A loop lysine of bovine active breakpoint cluster region-related protein (ABR) stood out in the target site, where both chains of the starting antibody Fv met it with tyrosines and the heavy chain added a glutamate.

Target sequence: VKISVVTKRERSKVPYIVRQCVEEVEKRGIEEVGIYRISGVATDIQALKAVFDANNKDILLMLSDMDINAIAGTLKLYFRELPEPLLTDRLYPAFMEGIALSDPAAKENCMMHLLRSLPDPNLITFLFLLEHLKRVAEKEPVNKMSLHNLATVFGPTLLRPSEVESKAHLTSAADIWSHDVMAQVQVLLYYLQHPPISF

Starting Fv: VH: EVQLVQSGGGLVKPGGSLRLSCAASGFTFSDYYMNWVRQAPGKGLEWVSYISYSGDYTDYADSVKGRFTISRDNAKNSLYLQMNSLRAEDTAVYYCARELVLSGYYDAFDIWGQGTMVTVSS VL: DIQMTQSPSSVSASIGDRVTITCRASQSISSWLAWYQQKPGKAPKLLIYAASSLQSGVPSRFSGSGSGTYFTLTISSLQAEDFAVYFCQQYYSTPYTFGGGTKVDIK

A model of the two together, with the target as the first chain:
């Protein structure tokens, strides 16, 4: 289900699953070594996702008891399974062209314009996630997660080519060496290093 | 200086219409969701509506849904509330408010306009 | 809709007193709660967001706490300028809703 449909249905600006997973990671995962990099148990991740999809009353209890790496994994799974990637497939070619620009001023203008071209629910959800990832990276001395590590985890998840090409690449270990994967990482890294809106 | 300056209030008879304006300055208006909040004389605060960055996404309190329309013109740094089919219970001071959405996890209303009085009486 | 129940409705206190105002939500709102101060004839002013985060420019004598359904605003040492009405507000989901307000009188 598209993010715009979810946020309208929930009467919220950011999907409930995103808000709850991020909040739990903030509470007890911010100092976890390898958070977002370490895989949680796959069955726990699927179970938690199913509980969120069913809007079960037990979500909060399940979150409190669940391994934090499974909660982080549930967040990653949510973004991976979106029918449209968070940064949209329509803007994918433009993101790829923008990150390849050599002039720093032209690149910044292009990259900020691209964010403003997102549907509003996508943009606000991305900014919410981006701010969280920045806070995770601030704790790198403890959790060992740099901006680059986080961009490696989330870049290909949030920005991906058409379904045909992405499915062919995502099923093998060799997928991390595709010509697009490095650029996808660079896009997210760019925004982590150059926050689009300062608070 | 960051500010929201309001205009457009007044006295109107039941069933009438009125359009409130809110002019933004000192910040990049298109970076923020905007809200209307009202306060009946001697009463508490009631959220009325919000509008997204682009203006494409809106929501309303049930008490005004179908009668009020929030809009924005990002080129003019302006927020509007079109109020139709006004009722006596709509009598209130109306505030526009900027939403602190870009500061992280949680948002609240960090900048408020000065308020505009709307009086609906026969 | 999420109801916000605020208490007390009013309090009279002396300068230097500790004042505590409470707010209860009809369902969990996590930490998505703000506190506002409103002086007569003025717009509300944001004091606390995210239940406990102090807004820039707000004196440190103001603090917030709570999560889930129960929240407090504390003024550690009341000053003359703190005479006002205080409101809590949830912004977890629309309609965003406010508490009924607490009037703080200095006396």
């Amino acid at each position: 289900v598209k993010i715009s449909v979810v946020t309208k249905r929930e009467r919220s600006k950011v999907p409930y699953i995103v808000r709850q997973c991020v909040e739990e990671v903030e509470k007890r995962g911010i100092e976890e070594v390898g958070i977002y990099r370490i895989s949680g148990v796959a069955t726990d991740i699927q179970a938690l996702k199913a509980v969120f999809d069913a809007n079960n009353k037990d979500i909060l209890l399940m979150l409190s008891d669940m391994d934090i790496n499974a909660i982080a994994g549930t967040l990653k799974l949510y973004f991976r399974e979106l029918p449209e990637p968070l940064l949209t497939d329509r803007l994918y070619p433009a993101f790829m062209e923008g990150i390849a620009l050599s002039d720093p001023a032209a690149k910044e203008n292009c990259m900020m314009h691209l964010l403003r071209s997102l549907p509003d629910p996508n943009l606000i959800t991305f900014l919410f996630l981006l701010e969280h990832l920045k806070r995770v990276a601030e704790k790198e001395p403890v959790n060992k997660m740099s901006l680059h590590n986080l961009a490696t985890v989330f870049g290909p998840t949030l920005l991906r080519p058409s379904e045909v090409e992405s499915k062919a690449h995502l099923t093998s270990a060799a997928d991390i060496w595709s010509h697009d994967v490095m650029a996808q990482v660079q896009v997210l890294l760019y925004y982590l290093q150059h926050p689009p809106i300062s608070f | 200086e960051v500010q929201l300056v309001q205009s457009g209030g007044g006295l109107v008879k039941p069933g009438g219409s009125l359009r409130l304006s809110c002019a933004a300055s000192g910040f990049t208006f298109s970076d923020y969701y905007m809200n209307w909040v009202r306060q009946a004389p001697g009463k508490g605060l009631e959220w009325v509506s919000y509008i997204s960055y682009s203006g494409d996404y809106t929501d309303y309190a049930d008490s005004v849904k179908g009668r009020f329309t929030i809009s924005r013109d990002n080129a003019k740094n302006s927020l509007y509330l079109q109020m139709n089919s006004l009722r006596a219970e709509d009598t209130a001071v109306y505030y526009c408010a900027r939403e602190l959405v870009l500061s992280g996890y949680y948002d609240a209303f960090d900048i408020w306009g000065q308020g505009t009085m709307v009086t609906v009486s026969s | 809709d999420i109801q916000m129940t605020q208490s007390p409705s009013s309090v009279s206190a002396s300068i230097g007193d500790r004042v505590t105002i409470t707010c209860r939500a009809s369902q969990s709102i996590s930490s998505w709660l703000a506190w506002y101060q409103q002086k007569p004839g003025k717009a509300p002013k944001l004091l606390i967001y995210a239940a406990s985060s102090l807004q820039s420019g707000v004196p440190s004598r103001f603090s917030g706490s709570g999560s889930g359904t129960y929240f407090t605003l504390t003024i550690s040492s009341l000053q003359a300028e703190d005479f006002a009405v205080y409101f809590c507000q949830q912004y977890y989901s629309t309609p965003y809703t406010f508490g009924g307000g607490t009037k703080v009188d200095i006396k």

All structures and binding changes came from computation, not experiment. Numbering ran sequentially along each chain, and residues without a chain label belong to ABR.

## Design 1

Heavy-chain Y32W and Y33D were combined with light-chain W32D. Heavy-chain Y32 had no stable contact, heavy-chain Y33 lay against K13 and I124, and light-chain W32 against R19 and F128. The design severely underperformed the starting sequence in silico, and no reliable complex emerged. Replacing two aromatic contacts with short acids was a plausible cause.

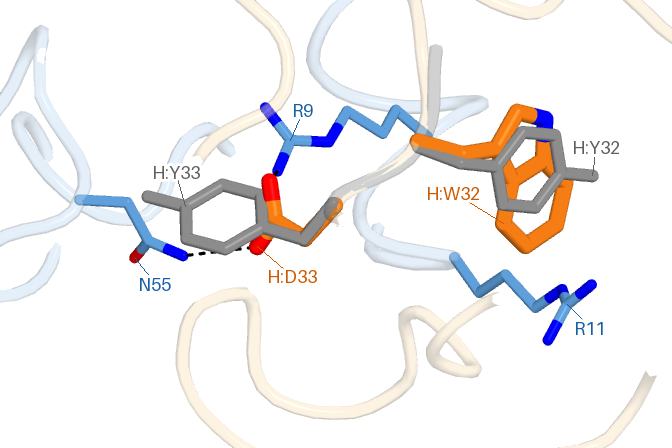
Heavy-chain Y33D and Y32W (old side chains gray, overlaid on the new pose; new ones orange), with ABR's R9, R11 and N55 in blue. These views use one predicted model apiece and draw its polar contacts as dashes; the text follows the consensus of the predictions, so the two can differ.

## Design 2

Heavy-chain D107G removed an acid that grazed K13, light-chain W32Y changed the ring against R19 and F128, and light-chain A34N altered a noncontacting position. Predicted to be highly advantageous, this became the parent sequence. Light-chain Y32 still met R19, the other new residues made no stable contact, and heavy-chain Y106 settled against K13 and V14. CDR-H3 may have repacked, but no mutation could be credited alone.

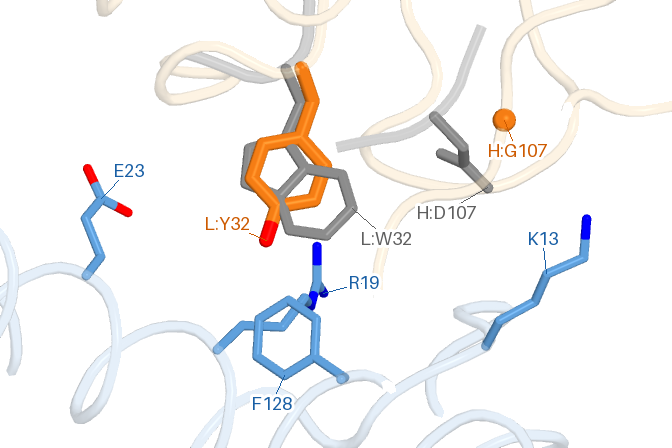
Light-chain W32Y and heavy-chain D107G with K13, R19, E23 and F128.

## Design 3

The mutations were heavy-chain Y33W, S54V, E99Q and S103Y. Respectively, the old residues contacted K13 and D120, hydrogen-bonded to D120, salt-bridged K13, and grazed L127 and E131. The set was predicted to be very damaging, and the complex could not be placed reliably. Added bulk and lost polar partners may both have contributed.

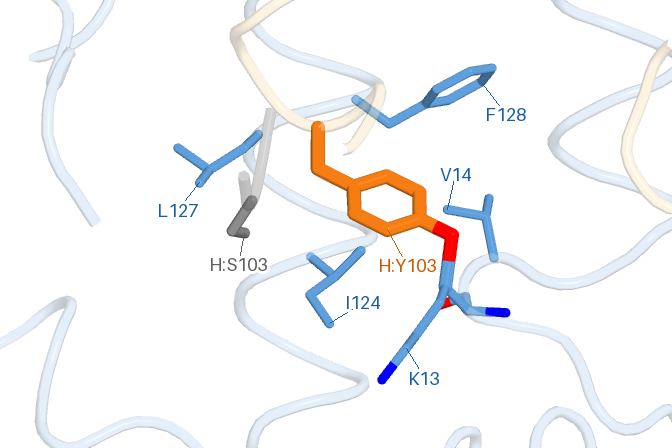
Heavy-chain S103Y, old binder overlaid on the new pose, with K13, I124, L127 and F128.

## Design 4

Heavy-chain Y50S, Y53K and D59Y changed CDR-H2 residues that met K13, D120 with L123, and R11, respectively. Heavy-chain S103K replaced the serine near L127 and E131. This design underperformed in silico. The new lysines reached D120 and E131, but apparently could not offset the lost tyrosine packing, R11 salt bridge and hydrogen bonds from heavy-chain S54 to D120.

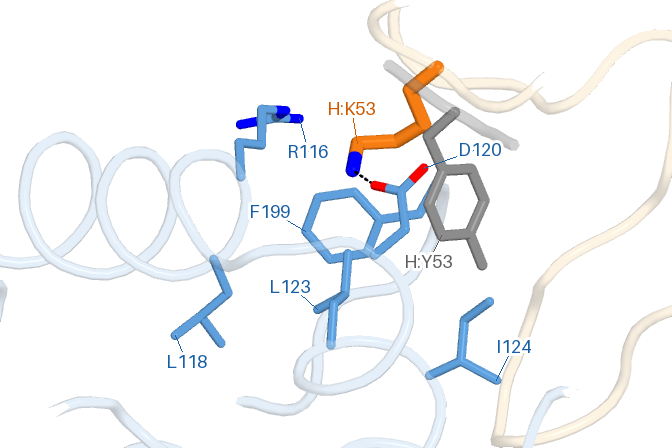
Heavy-chain Y53K with R116, D120, L123 and I124.

## Design 5

In CDR-H3, heavy-chain Y106R replaced the ring against K13 and V14, and heavy-chain G107D a noncontacting glycine. The pair was predicted to be tolerated, and the parent sequence stayed. Arginine paired with E131 and aspartate with K13, while heavy-chain Y105 took over the ring's contacts. Losses in CDR-H2 may have cancelled these gains.

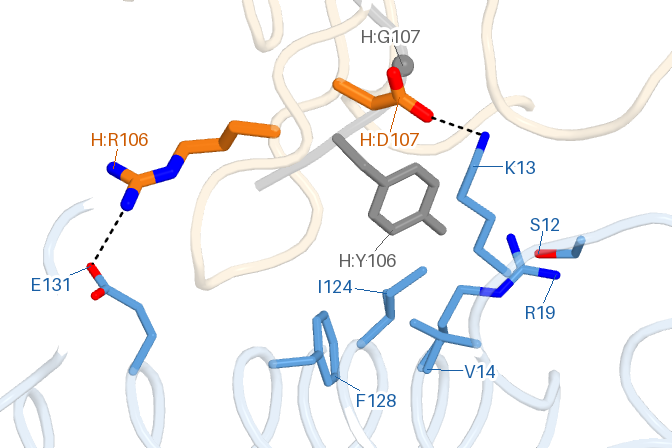
Heavy-chain Y106R and G107D with K13, V14 and E131.

## Design 6

Heavy-chain D56S and G107D joined light-chain Y91S, all at positions without stable contacts. The design roughly matched the parent sequence in silico and was not kept. The new residues at most brushed ABR. Heavy-chain Y105 gained F128, perhaps balancing packing lost by heavy-chain Y106 and light-chain Y32.

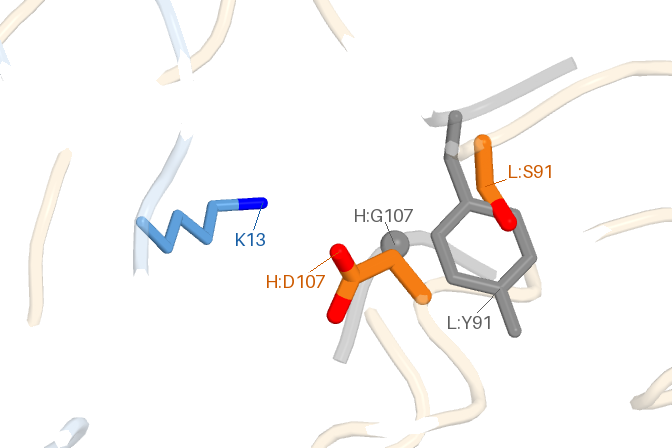
Heavy-chain G107D and light-chain Y91S with K13.

## Design 7

This design carried heavy-chain S54R, D56S, G104A and G107D. Heavy-chain S54 had hydrogen-bonded to D120, heavy-chain G104 had grazed L127, F128 and E131, and the others lacked stable contacts. It outperformed in silico and became the parent sequence. Arginine bonded to the backbone of R116 and L118, alanine met F128, and aspartate salt-bridged K13. Because heavy-chain D56S and G107D had appeared in the neutral design 6, the arginine or alanine seemed likelier contributors, though neither was isolated.

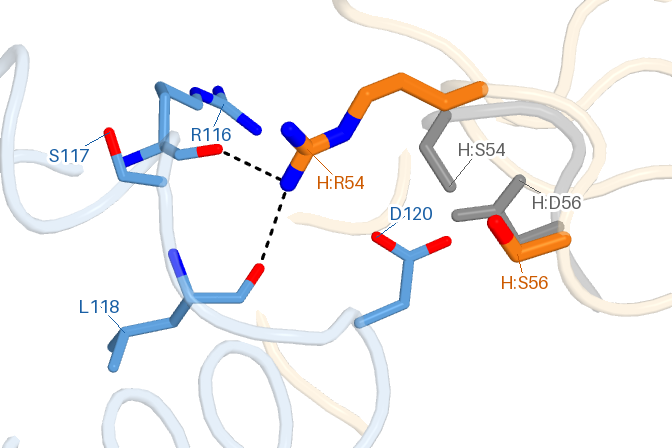
Heavy-chain S54R and D56S with R116, L118 and D120.

## Design 8

Heavy-chain Y33H shrank the ring against K13, D120 and I124, while heavy-chain L102M replaced a leucine skimming L127, I197 and S198. Together they were predicted to be damaging. Methionine nestled against L123, L127 and I197, but histidine hardly reached ABR, and heavy-chain Y57 left D120 and P121. The tyrosine's broad contact probably mattered more than the added hydrophobic packing.

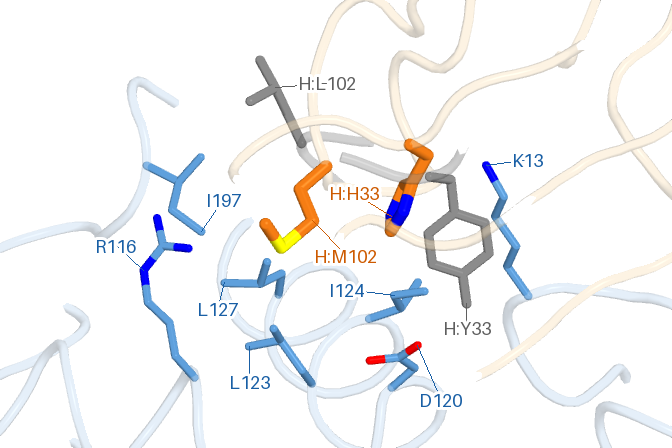
Heavy-chain L102M and Y33H with K13, I124, L127 and I197.

## Design 9

Light-chain Y32Q, P95E and Y96W replaced residues that rested on R19, grazed R11 and hydrogen-bonded to K13, respectively. In silico, the design underperformed by a wide margin. Glutamate gained a salt bridge to R11, but glutamine and light-chain Y92 both lost R19, and tryptophan lacked the bond to K13. The new charge pair apparently could not replace those contacts.

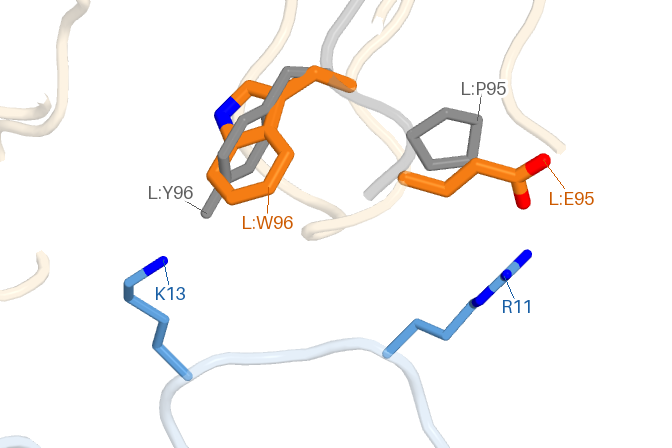
Light-chain P95E and Y96W with R11 and K13.

## Design 10

Heavy-chain L102R changed the leucine near L127, I197 and S198, and heavy-chain A104G removed the methyl against F128. The combination was predicted to be tolerated, leaving the parent sequence in place. Arginine bonded to the P196 backbone and lay along I197 and F199. Looser packing at F128 and by heavy-chain V101 may have offset this.

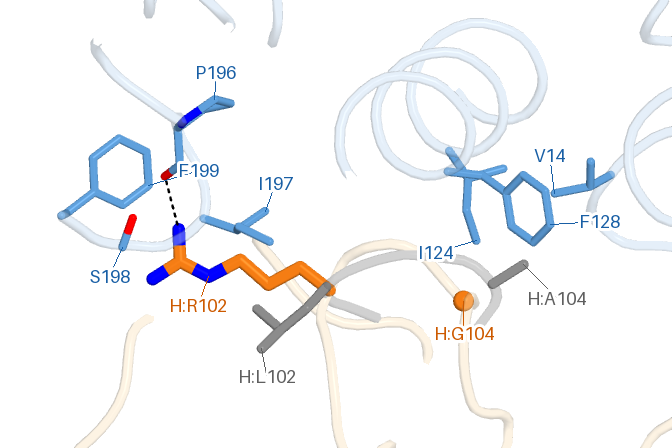
Heavy-chain L102R and A104G with F128, P196, I197 and F199.

## Design 11

Heavy-chain D31S, L102P and A104G replaced an aspartate grazing R116, the same loosely placed leucine, and the alanine against F128. The design slightly outperformed the parent sequence in silico and succeeded it. Serine and proline both met F199, serine also bonding to its backbone, and heavy-chain T28 bonded to S198. Engaging this end of the target chain may have narrowly outweighed packing lost elsewhere.

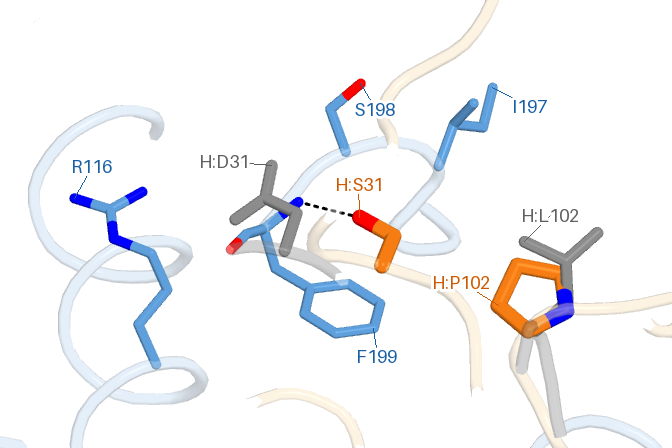
Heavy-chain L102P and D31S with R116, S198 and F199.

## Design 12

Heavy-chain Y105W and D107E came next. The tyrosine had contacted V22, F128, E131, H132 and R135, hydrogen-bonding to E26 and R135, while the aspartate had salt-bridged K13. The pair was predicted to be severely damaging. Tryptophan retained only F128, and glutamate touched K13 without the bridge. Both larger side chains probably fitted poorly, and tryptophan also lacked the hydroxyl.

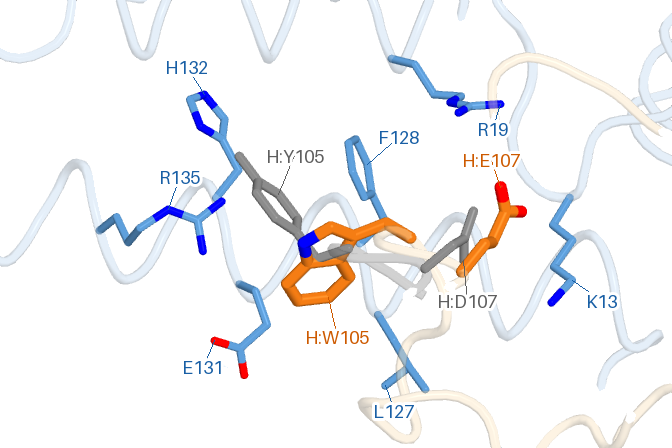
Heavy-chain Y105W and D107E with K13, F128, E131, H132 and R135.

## Design 13

Heavy-chain S30D, at a serine grazing F199, accompanied heavy-chain D107E at the K13 salt bridge. This design greatly underperformed in silico. The bridge again disappeared, the new aspartate only brushed R116, and heavy-chain T28 and Y53 lost S198 and F199, respectively. Disruption in both regions likely contributed.

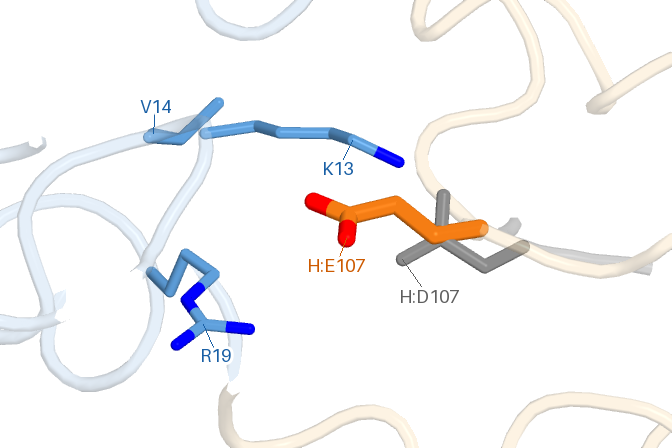
Heavy-chain D107E with K13, V14 and R19.

## Design 14

Heavy-chain S103T changed a serine that touched L127 and bonded to E131, and heavy-chain D107E lengthened the acid paired with K13. The combination was predicted to be damaging. Threonine made no stable contact, and heavy-chain Y105 lost E131 and H132. Glutamate missed the salt bridge in every design carrying it, suggesting that length mattered as well as charge, although it was never tested alone.

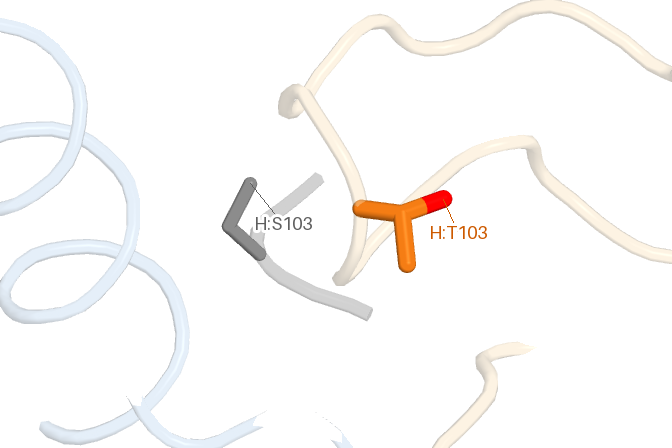
Heavy-chain S103T, old binder overlaid on the new pose, with no ABR residue close enough to draw.

## What the predictions favored

Design 11 was best overall and far outperformed the start in silico. It retained heavy-chain D31S, S54R, D56S and L102P with light-chain W32Y and A34N.

Final Fv: VH: EVQLVQSGGGLVKPGGSLRLSCAASGFTFSSYYMNWVRQAPGKGLEWVSYISYRGSYTDYADSVKGRFTISRDNAKNSLYLQMNSLRAEDTAVYYCARELVPSGYYDAFDIWGQGTMVTVSS VL: DIQMTQSPSSVSASIGDRVTITCRASQSISSYLNWYQQKPGKAPKLLIYAASSLQSGVPSRFSGSGSGTYFTLTISSLQAEDFAVYFCQQYYSTPYTFGGGTKVDIK

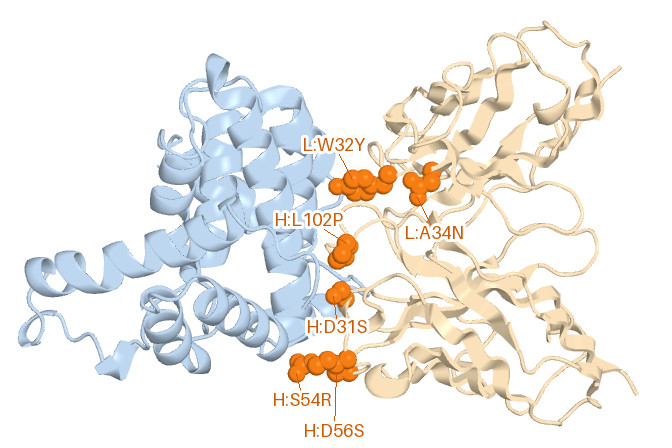
The final complex, with ABR pale blue, the Fv pale orange and side chains differing from the start as orange spheres.

The predictions favored surrounding K13 with rings and acids: heavy-chain Y33, Y50, E99 and D107, although glycine also served at the last position. R19 suited light-chain tyrosines 32 and 92, and R11 paired with heavy-chain D59 and D62. Around D120, the preferred design placed hydrogen-bond donors and a positive charge through heavy-chain S52, Y53, R54 and S56. Heavy-chain Y105 spanned the helical surface around F128, heavy-chain S103 reached E131, and compact heavy-chain S31 and P102 met F199.

Because mutations came in groups, the cautions remained inferences. The predictions argued against nonaromatic residues at light-chain 32, replacing heavy-chain Y33 or Y105, enlarging heavy-chain S103 or D107, and trading established aromatic packing for a new salt bridge.